Target, an archaeal PIN domain-containing protein: METSYKVVLDTNFIMIPFQFGVDIKAELDRILGFRYELCIPESVLKELEGISKEKSKSGRAARASLEMKKDLTVIPGNGNADDALLALASKDTIICTNDKVLKEKIKRKGAPLIYLRQKKYLALD

Starting binder, a nanobody: EVQLQASGGGLVQAGGSLRLSCAASRSPSDILRDGWYRQAPGKQRELVASILSSGLRFYPDSVKGRFAISRDNAENTVYLQMNSLKPEDTAVYYCNTLLQDNRTFWGQGTQVTVSS

Folding the sequences together gives this model.
């Protein structure tokens, strides 16, 4: 039975490759150096789908990001995206977010997080 | 610029224990990850333990529960405690440090041989 770490993306994080040209999969592979399951909560997926309907840069990024859905594990659940992400944060689950408020809540929980630094690379906190 | 020196290998009977050490020549700033890898003859190098700057530790199932990685920041040393050793753990063991800016450093190998 193989222990698997989960890496869970927030809505804005999955759009990073299309907004900033940073390959988040390659960066996660570099940072972690071990096997992990790339995940998105159902509420984050719903948020992304909503944004994808907008006639904006964010809407275009969201539509492009939805093409990645087949490579992600969707975690079932209810509630808003931030609550879902915070609930998932644990020693074995790494949350990817740039949201300042969510980052602080995850830090107070003592859980690891990954964020985009300088719009160029991912960093671990 | 950082030199890593791995030590503590040797010959041990199956079921025995060894502690590997990886000493850094100076304190590397901005560490992202330290790791231990092993390579047996004719096989590819594989990760056996890592510790991230956050304190998150990873072990593949082949060694989980038997190996433990730790870091002593005051001594600039990373350890691998190996317990309940098996003949299939026989390999050359290497330590590695990855910095946040993507610079990486490897130690020399230390041989671990587990007799049946």
């Amino acid at each position: 039975m193989e222990t698997s770490y989960k890496v869970v993306l927030d809505t804005n994080f999955i759009m990073i490759p299309f907004q900033f040209g940073v390959d988040i999969k390659a960066e996660l592979d570099r940072i972690l150096g071990f096997r992990y399951e790339l995940c998105i909560p159902e509420s984050v997926l719903k948020e992304l789908e909503g944004i994808s309907k907008e006639k904006s840069k964010s809407g275009r990024a969201a539509r492009a990001s939805l093409e990645m859905k087949k490579d992600l594990t969707v975690i079932p659940g209810n509630g808003n995206a931030d609550d879902a992400l915070l609930a998932l944060a644990s020693k074995d689950t790494i949350i990817c977010t740039n949201d300042k408020v969510l980052k602080e809540k995850i830090k107070r929980k003592g859980a690891p997080l990954i964020y985009l630094r300088q719009k160029k690379y991912l960093a671990l906190d | 610029e950082v030199q890593l020196q791995a030590s503590g290998g040797g010959l041990v009977q199956a079921g025995g224990s060894l502690r590997l050490s990886c000493a850094a020549s100076r304190s590397p700033s901005d560490i992202l990850r330290d790791g231990w890898y092993r390579q047996a003859p004719g096989k590819q190098r594989e990760l056996v333990a890592s510790i991230l700057s956050s304190g998150l530790r990873f072990y593949p199932d082949s060694v989980k529960g038997r190996f433990a990685i730790s870091r002593d920041n005051a001594e600039n040393t990373v350890y691998l405690q190996m317990n309940s050793l098996k003949p299939e753990d026989t390999a050359v063991y290497y330590c590695n440090t990855l910095l946040q800016d993507n610079r990486t450093f490897w130690g020399q190998g230390t041989q671990v041989t587990v007799s049946s």

The site combined helical target residues Arg30, Ile31 and Leu32, loop residue Phe34, strand residues such as Tyr5, Ile94 and Leu124, and the N-terminus. The nanobody, numbered sequentially here, met the helix with CDR1 and CDR3, covered a hydrophobic patch with CDR2, and reached the target's N-terminus with framework residues Asp61 and Lys64. All structures and changes in binding were computed, not measured in the laboratory.

The first mutant, L32W, enlarged a CDR1 leucine that rested against target Ile31. It ranked far lower than the starting design, which remained the running best. No reliable bound arrangement emerged, perhaps because the indole ring needed more room than the helix allowed.

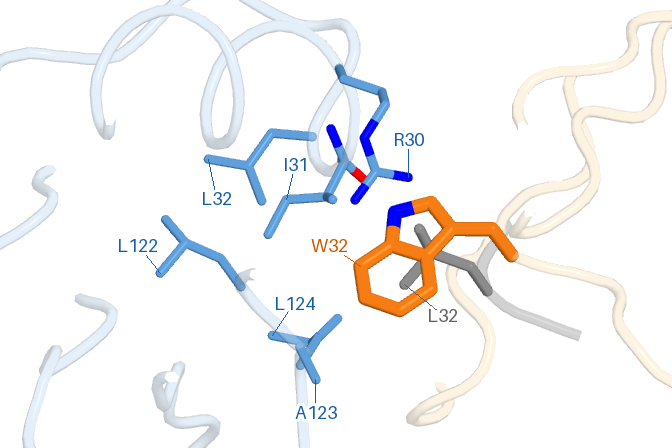
L32W, with the old side chain gray, the new one orange, and target residues including Ile31 and Leu124 blue. These views use one predicted model apiece and draw its polar contacts as dashes; a bond that most other predictions lack is treated as absent in the text.

In CDR2, S53F replaced a serine that only grazed target Leu124. The substitution was computed to be strongly unfavorable. The nanobody could not be placed with confidence, and the serine's slight contact did little to explain so large an effect.

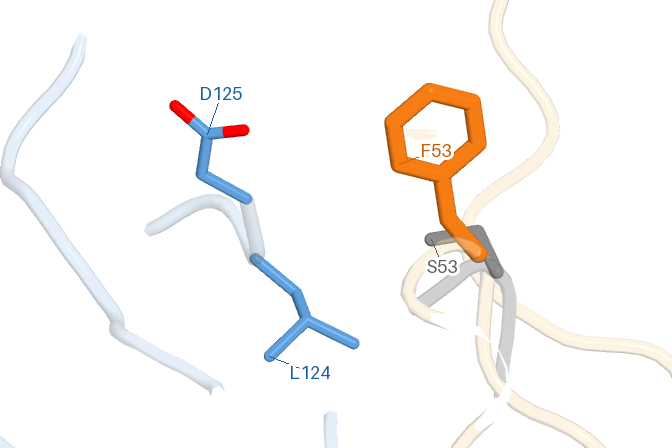
S53F beside target Leu124 and Asp125.

L52T/S53Y/S54R changed three consecutive CDR2 residues. Leu52 had packed against target Phe34 and Leu124, Ser53 had brushed Leu124, and Ser54 had lain against Pro112 and Leu124. The mutant ranked worse than the running best and gave no dependable complex. Reduced hydrophobic packing or crowding by the larger residues could have been responsible, but their effects could not be separated.

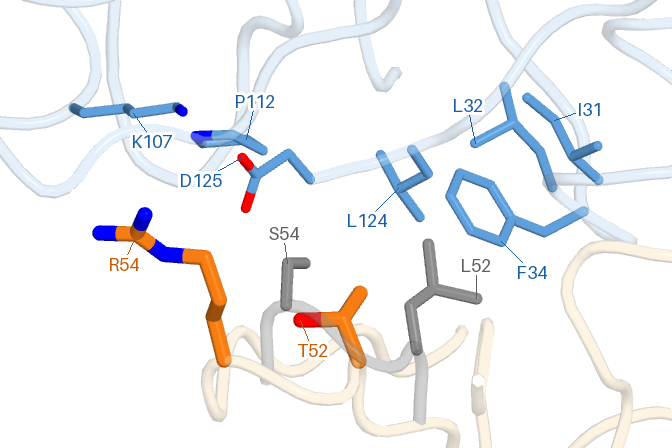
L52T and S54R near target Phe34, Pro112 and Leu124.

L52D altered only the leucine that contacted target Phe34 and Leu124. This mutant was predicted to bind much more weakly. Its position on the target was uncertain, but a likely cause was the cost of stripping water from a carboxylate to set it against nonpolar side chains.

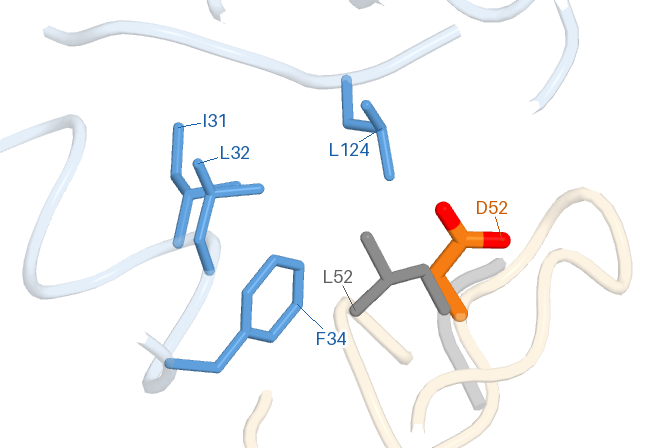
L52D, overlaid on the earlier design's pose, with target Ile31, Leu32, Phe34 and Leu124.

D30A removed a CDR1 carboxylate in marginal contact with target Arg117. The ranking was essentially unchanged, and the aspartate was kept. Alanine made no persistent contact, and binder Lys64 lost its hydrogen bond to target Thr3. Asp30 apparently contributed little in this background.

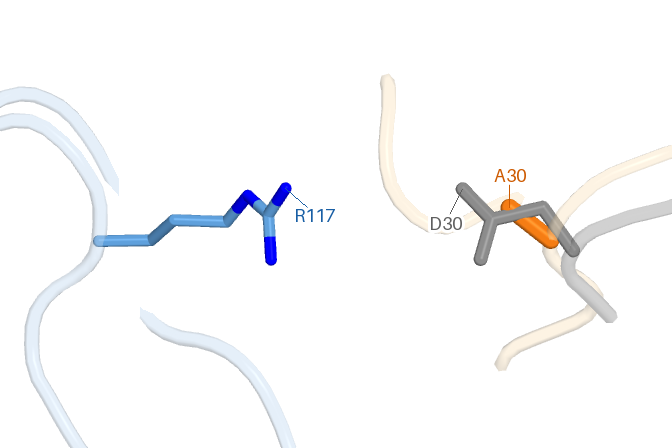
D30A beside target Arg117.

R57Y exchanged a CDR2 residue whose backbone formed a hydrogen bond with target Tyr5. The mutant ranked higher and became the running best. Tyrosine preserved that bond, and binder Lys64 gained packing against target Met1, while binder Leu56, Phe58 and Asp61 lost packing against target Phe34, Tyr5 and Glu2, respectively. These shifts offered no clear explanation for the gain.

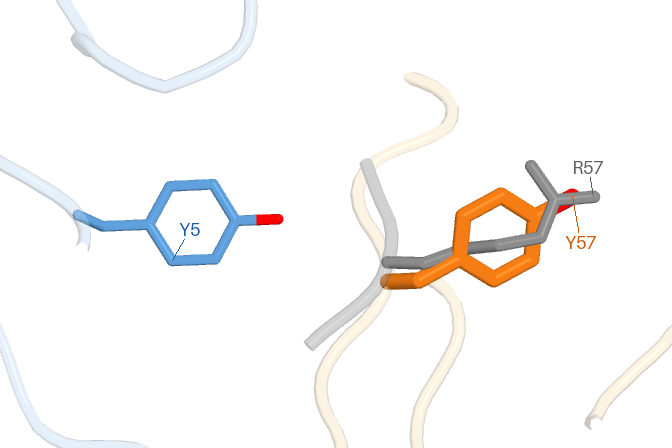
R57Y beside target Tyr5.

In CDR3, Q100R replaced a glutamine that lay against target Ala123 and hydrogen-bonded to the backbone of Leu124. The substitution was predicted to impair binding. Arginine merely skimmed target Arg30, Ala123 and Leu124, and a salt bridge present in the running best, from binder Asp30 to target Arg117, disappeared. New contacts elsewhere, with target Thr3 and Asp125, did not compensate. A neutral amide probably suited this position better than a longer cation near the target's arginines.

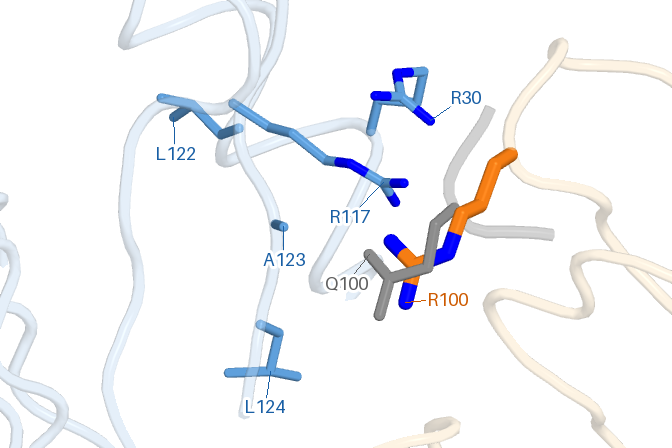
Q100R among target Arg30, Arg117, Ala123 and Leu124.

N102S shortened a CDR3 residue that leaned on target Arg30. It ranked about level with the running best and was not adopted. Serine retained the packing and added a hydrogen bond to Arg30. Because such a bond replaces bonds to water, its net value may have been small.

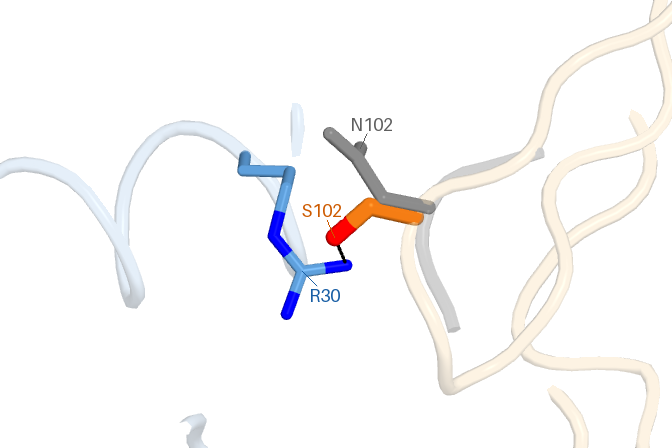
N102S beside target Arg30.

L32P/Y57I/L99I involved all three CDRs. Binder Leu32 had contacted target Ile31 and Leu124, Tyr57 had made the backbone bond to Tyr5, and Leu99 had lightly touched Arg30. The combination ranked far worse, and no credible complex was obtained. Proline might have distorted CDR1 by restricting its backbone, although either isoleucine could also have contributed.

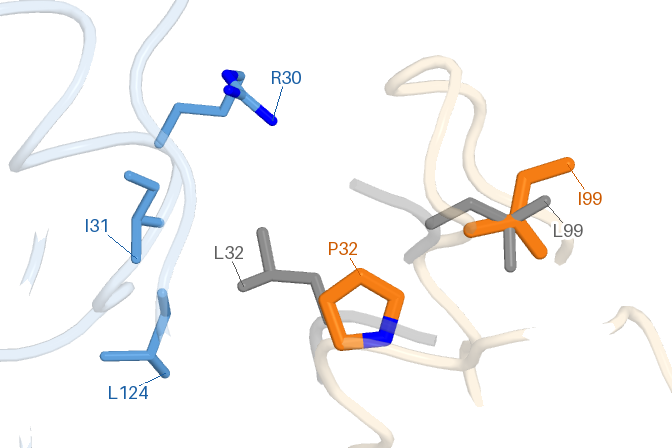
L32P and L99I, overlaid on the earlier design's pose, with target Arg30, Ile31 and Leu124.

S53R/F58Y/N102S changed the serine at the edge of target Leu124, the phenylalanine against Phe34 and the asparagine against Arg30. This mutant was predicted to bind more tightly, and all three substitutions joined R57Y in the running best. Tyr58 kept the ring contact and added a hydrogen bond to target Glu2, Ser102 again bonded to Arg30, and Arg53 made only glancing contact with Leu124 and Asp125. A close approach of like charges, binder Asp61 and target Glu2, also vanished, as it had with N102S alone. Since that single mutant had been neutral, the tyrosine hydroxyl was a plausible contributor, but no mutant isolated it.

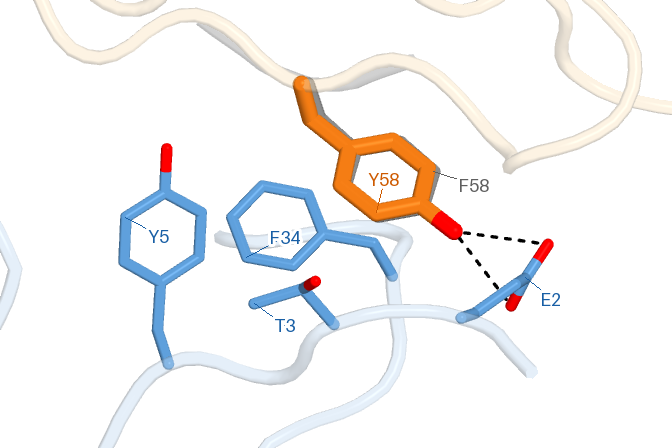
F58Y with target Glu2, Thr3, Tyr5 and Phe34.

R33M replaced the CDR1 arginine that hydrogen-bonded to the backbone of target Arg30 and Ile31. It was computed to be highly unfavorable, with no well-defined binding mode. Arginine can donate hydrogen bonds to exposed carbonyls at the end of a helix, whereas the methionine side chain cannot, so an anchor had probably been removed.

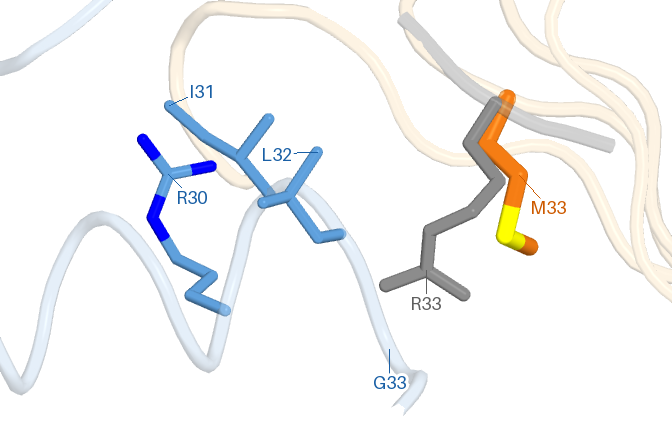
R33M beside target Arg30, Ile31, Leu32 and Gly33.

L32W was then tested in the updated background, where the leucine touched both Ile31 and Leu124 of the target. The mutant again ranked far lower and could not be positioned reliably. The same result in two backgrounds supported the inference that space here was limited.

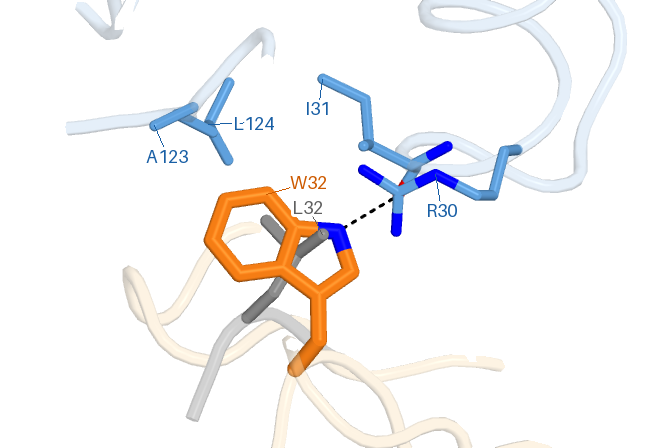
L32W with target Arg30, Ile31, Ala123 and Leu124.

L32V/Y57H/S102R altered that leucine, the tyrosine whose backbone bonded to target Tyr5, and the serine bonded to target Arg30. Predicted binding hardly changed, so the running best stood. Val32 and His57 preserved their predecessors' contacts. Arg102 formed a salt bridge with target Glu27 but also placed its positive charge near Arg30, while binder Ser54 lost packing against target Leu124 and binder Asp61 lost contacts with the target's N-terminus. Gains and losses may have cancelled.

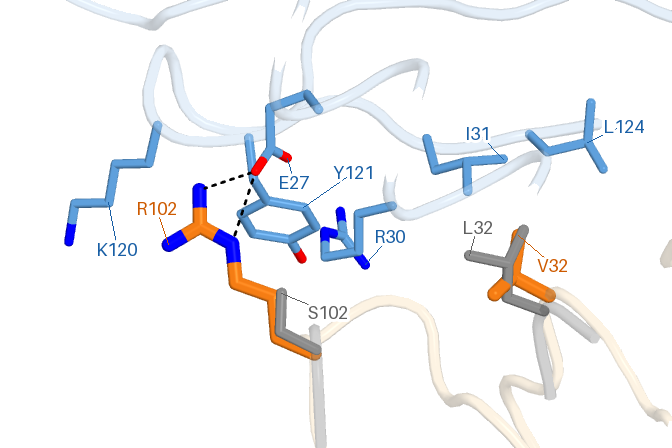
S102R and L32V with target Glu27, Arg30, Ile31 and Leu124.

S54T added a methyl group to the CDR2 serine lying against target Pro112 and Leu124. The substitution was predicted to improve binding and was carried forward. Threonine kept both contacts, and neighboring Arg53 gained a hydrogen bond to the backbone of target Leu124. The branched side chain may have fitted this nonpolar surface more closely or steadied the loop.

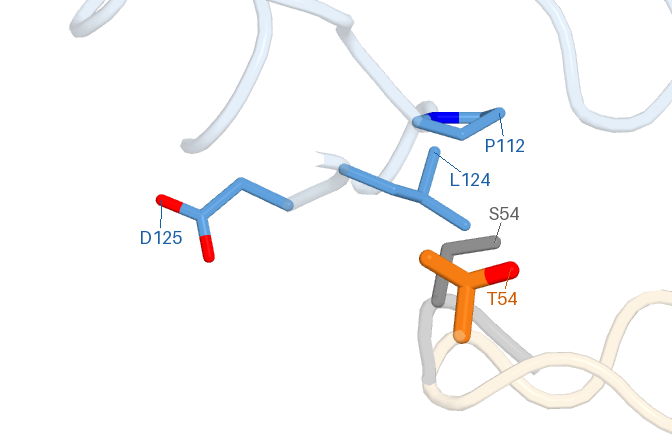
S54T with target Pro112, Leu124 and Asp125.

L32A trimmed the binder leucine that contacted target Ile31 and Leu124. The mutant ranked better and became the running best. Alanine itself scarcely reached Leu124, and the new Arg53 hydrogen bond was lost. However, binder Leu56 gained packing against target Pro112, Asp61 packed against target Glu2, and Lys64 bonded to target Thr3. Less bulk at position 32 may have let the rest of the interface settle, a reading consistent with both tryptophan mutants.

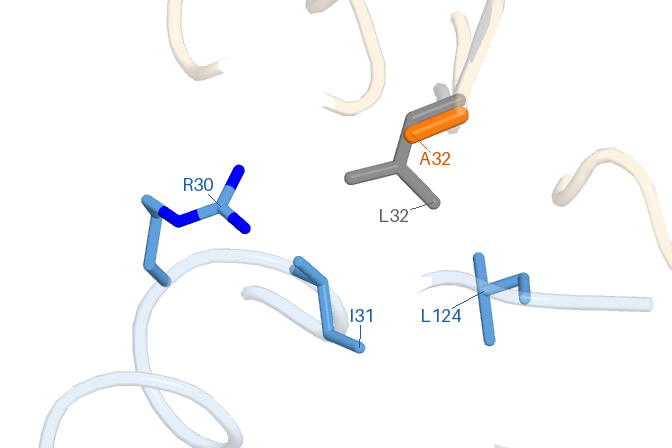
L32A with target Arg30, Ile31 and Leu124.

The best design overall, L32A/S53R/S54T/R57Y/F58Y/N102S, ranked far higher than the start and had a confidently predicted interface.

Its sequence was: EVQLQASGGGLVQAGGSLRLSCAASRSPSDIARDGWYRQAPGKQRELVASILRTGLYYYPDSVKGRFAISRDNAENTVYLQMNSLKPEDTAVYYCNTLLQDSRTFWGQGTQVTVSS

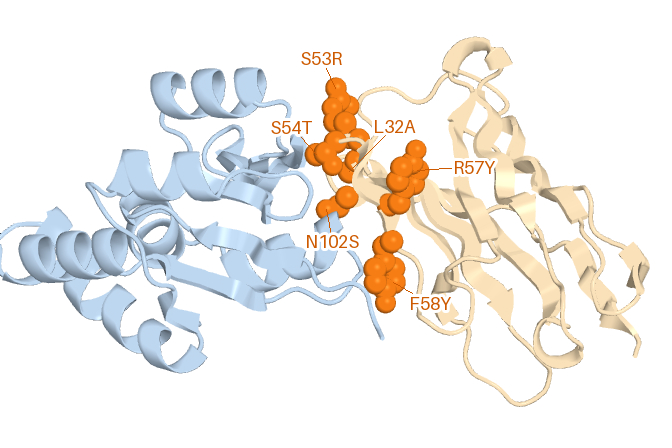
The whole final complex, with the target pale blue, the binder pale orange, and side chains that differ from the start as orange spheres.

Taken together, the predictions favored a binder with a hydrophobic CDR2 center flanked by polar anchors. Leu52 covered target Phe34 and Leu124, a compact Thr54 met Pro112 and Leu124, and an aromatic residue at 58 lay against Phe34. Binder Leu56, which was never varied, extended this surface to target Tyr5 and Ile94. The anchors were hydrogen bonds to the target's backbone, from Arg33 at the helix and from Gln100 at Leu124.

Elsewhere on the binder, the predictions preferred a small residue at 32 and tyrosine over arginine at 57. Position 102 accepted asparagine or serine about equally, and arginine at 53 was accommodated in combination with other substitutions. The choices they argued against were tryptophan at 32, a negative charge at 52, phenylalanine at 53, arginine at 100, and a side chain at 33 unable to donate hydrogen bonds.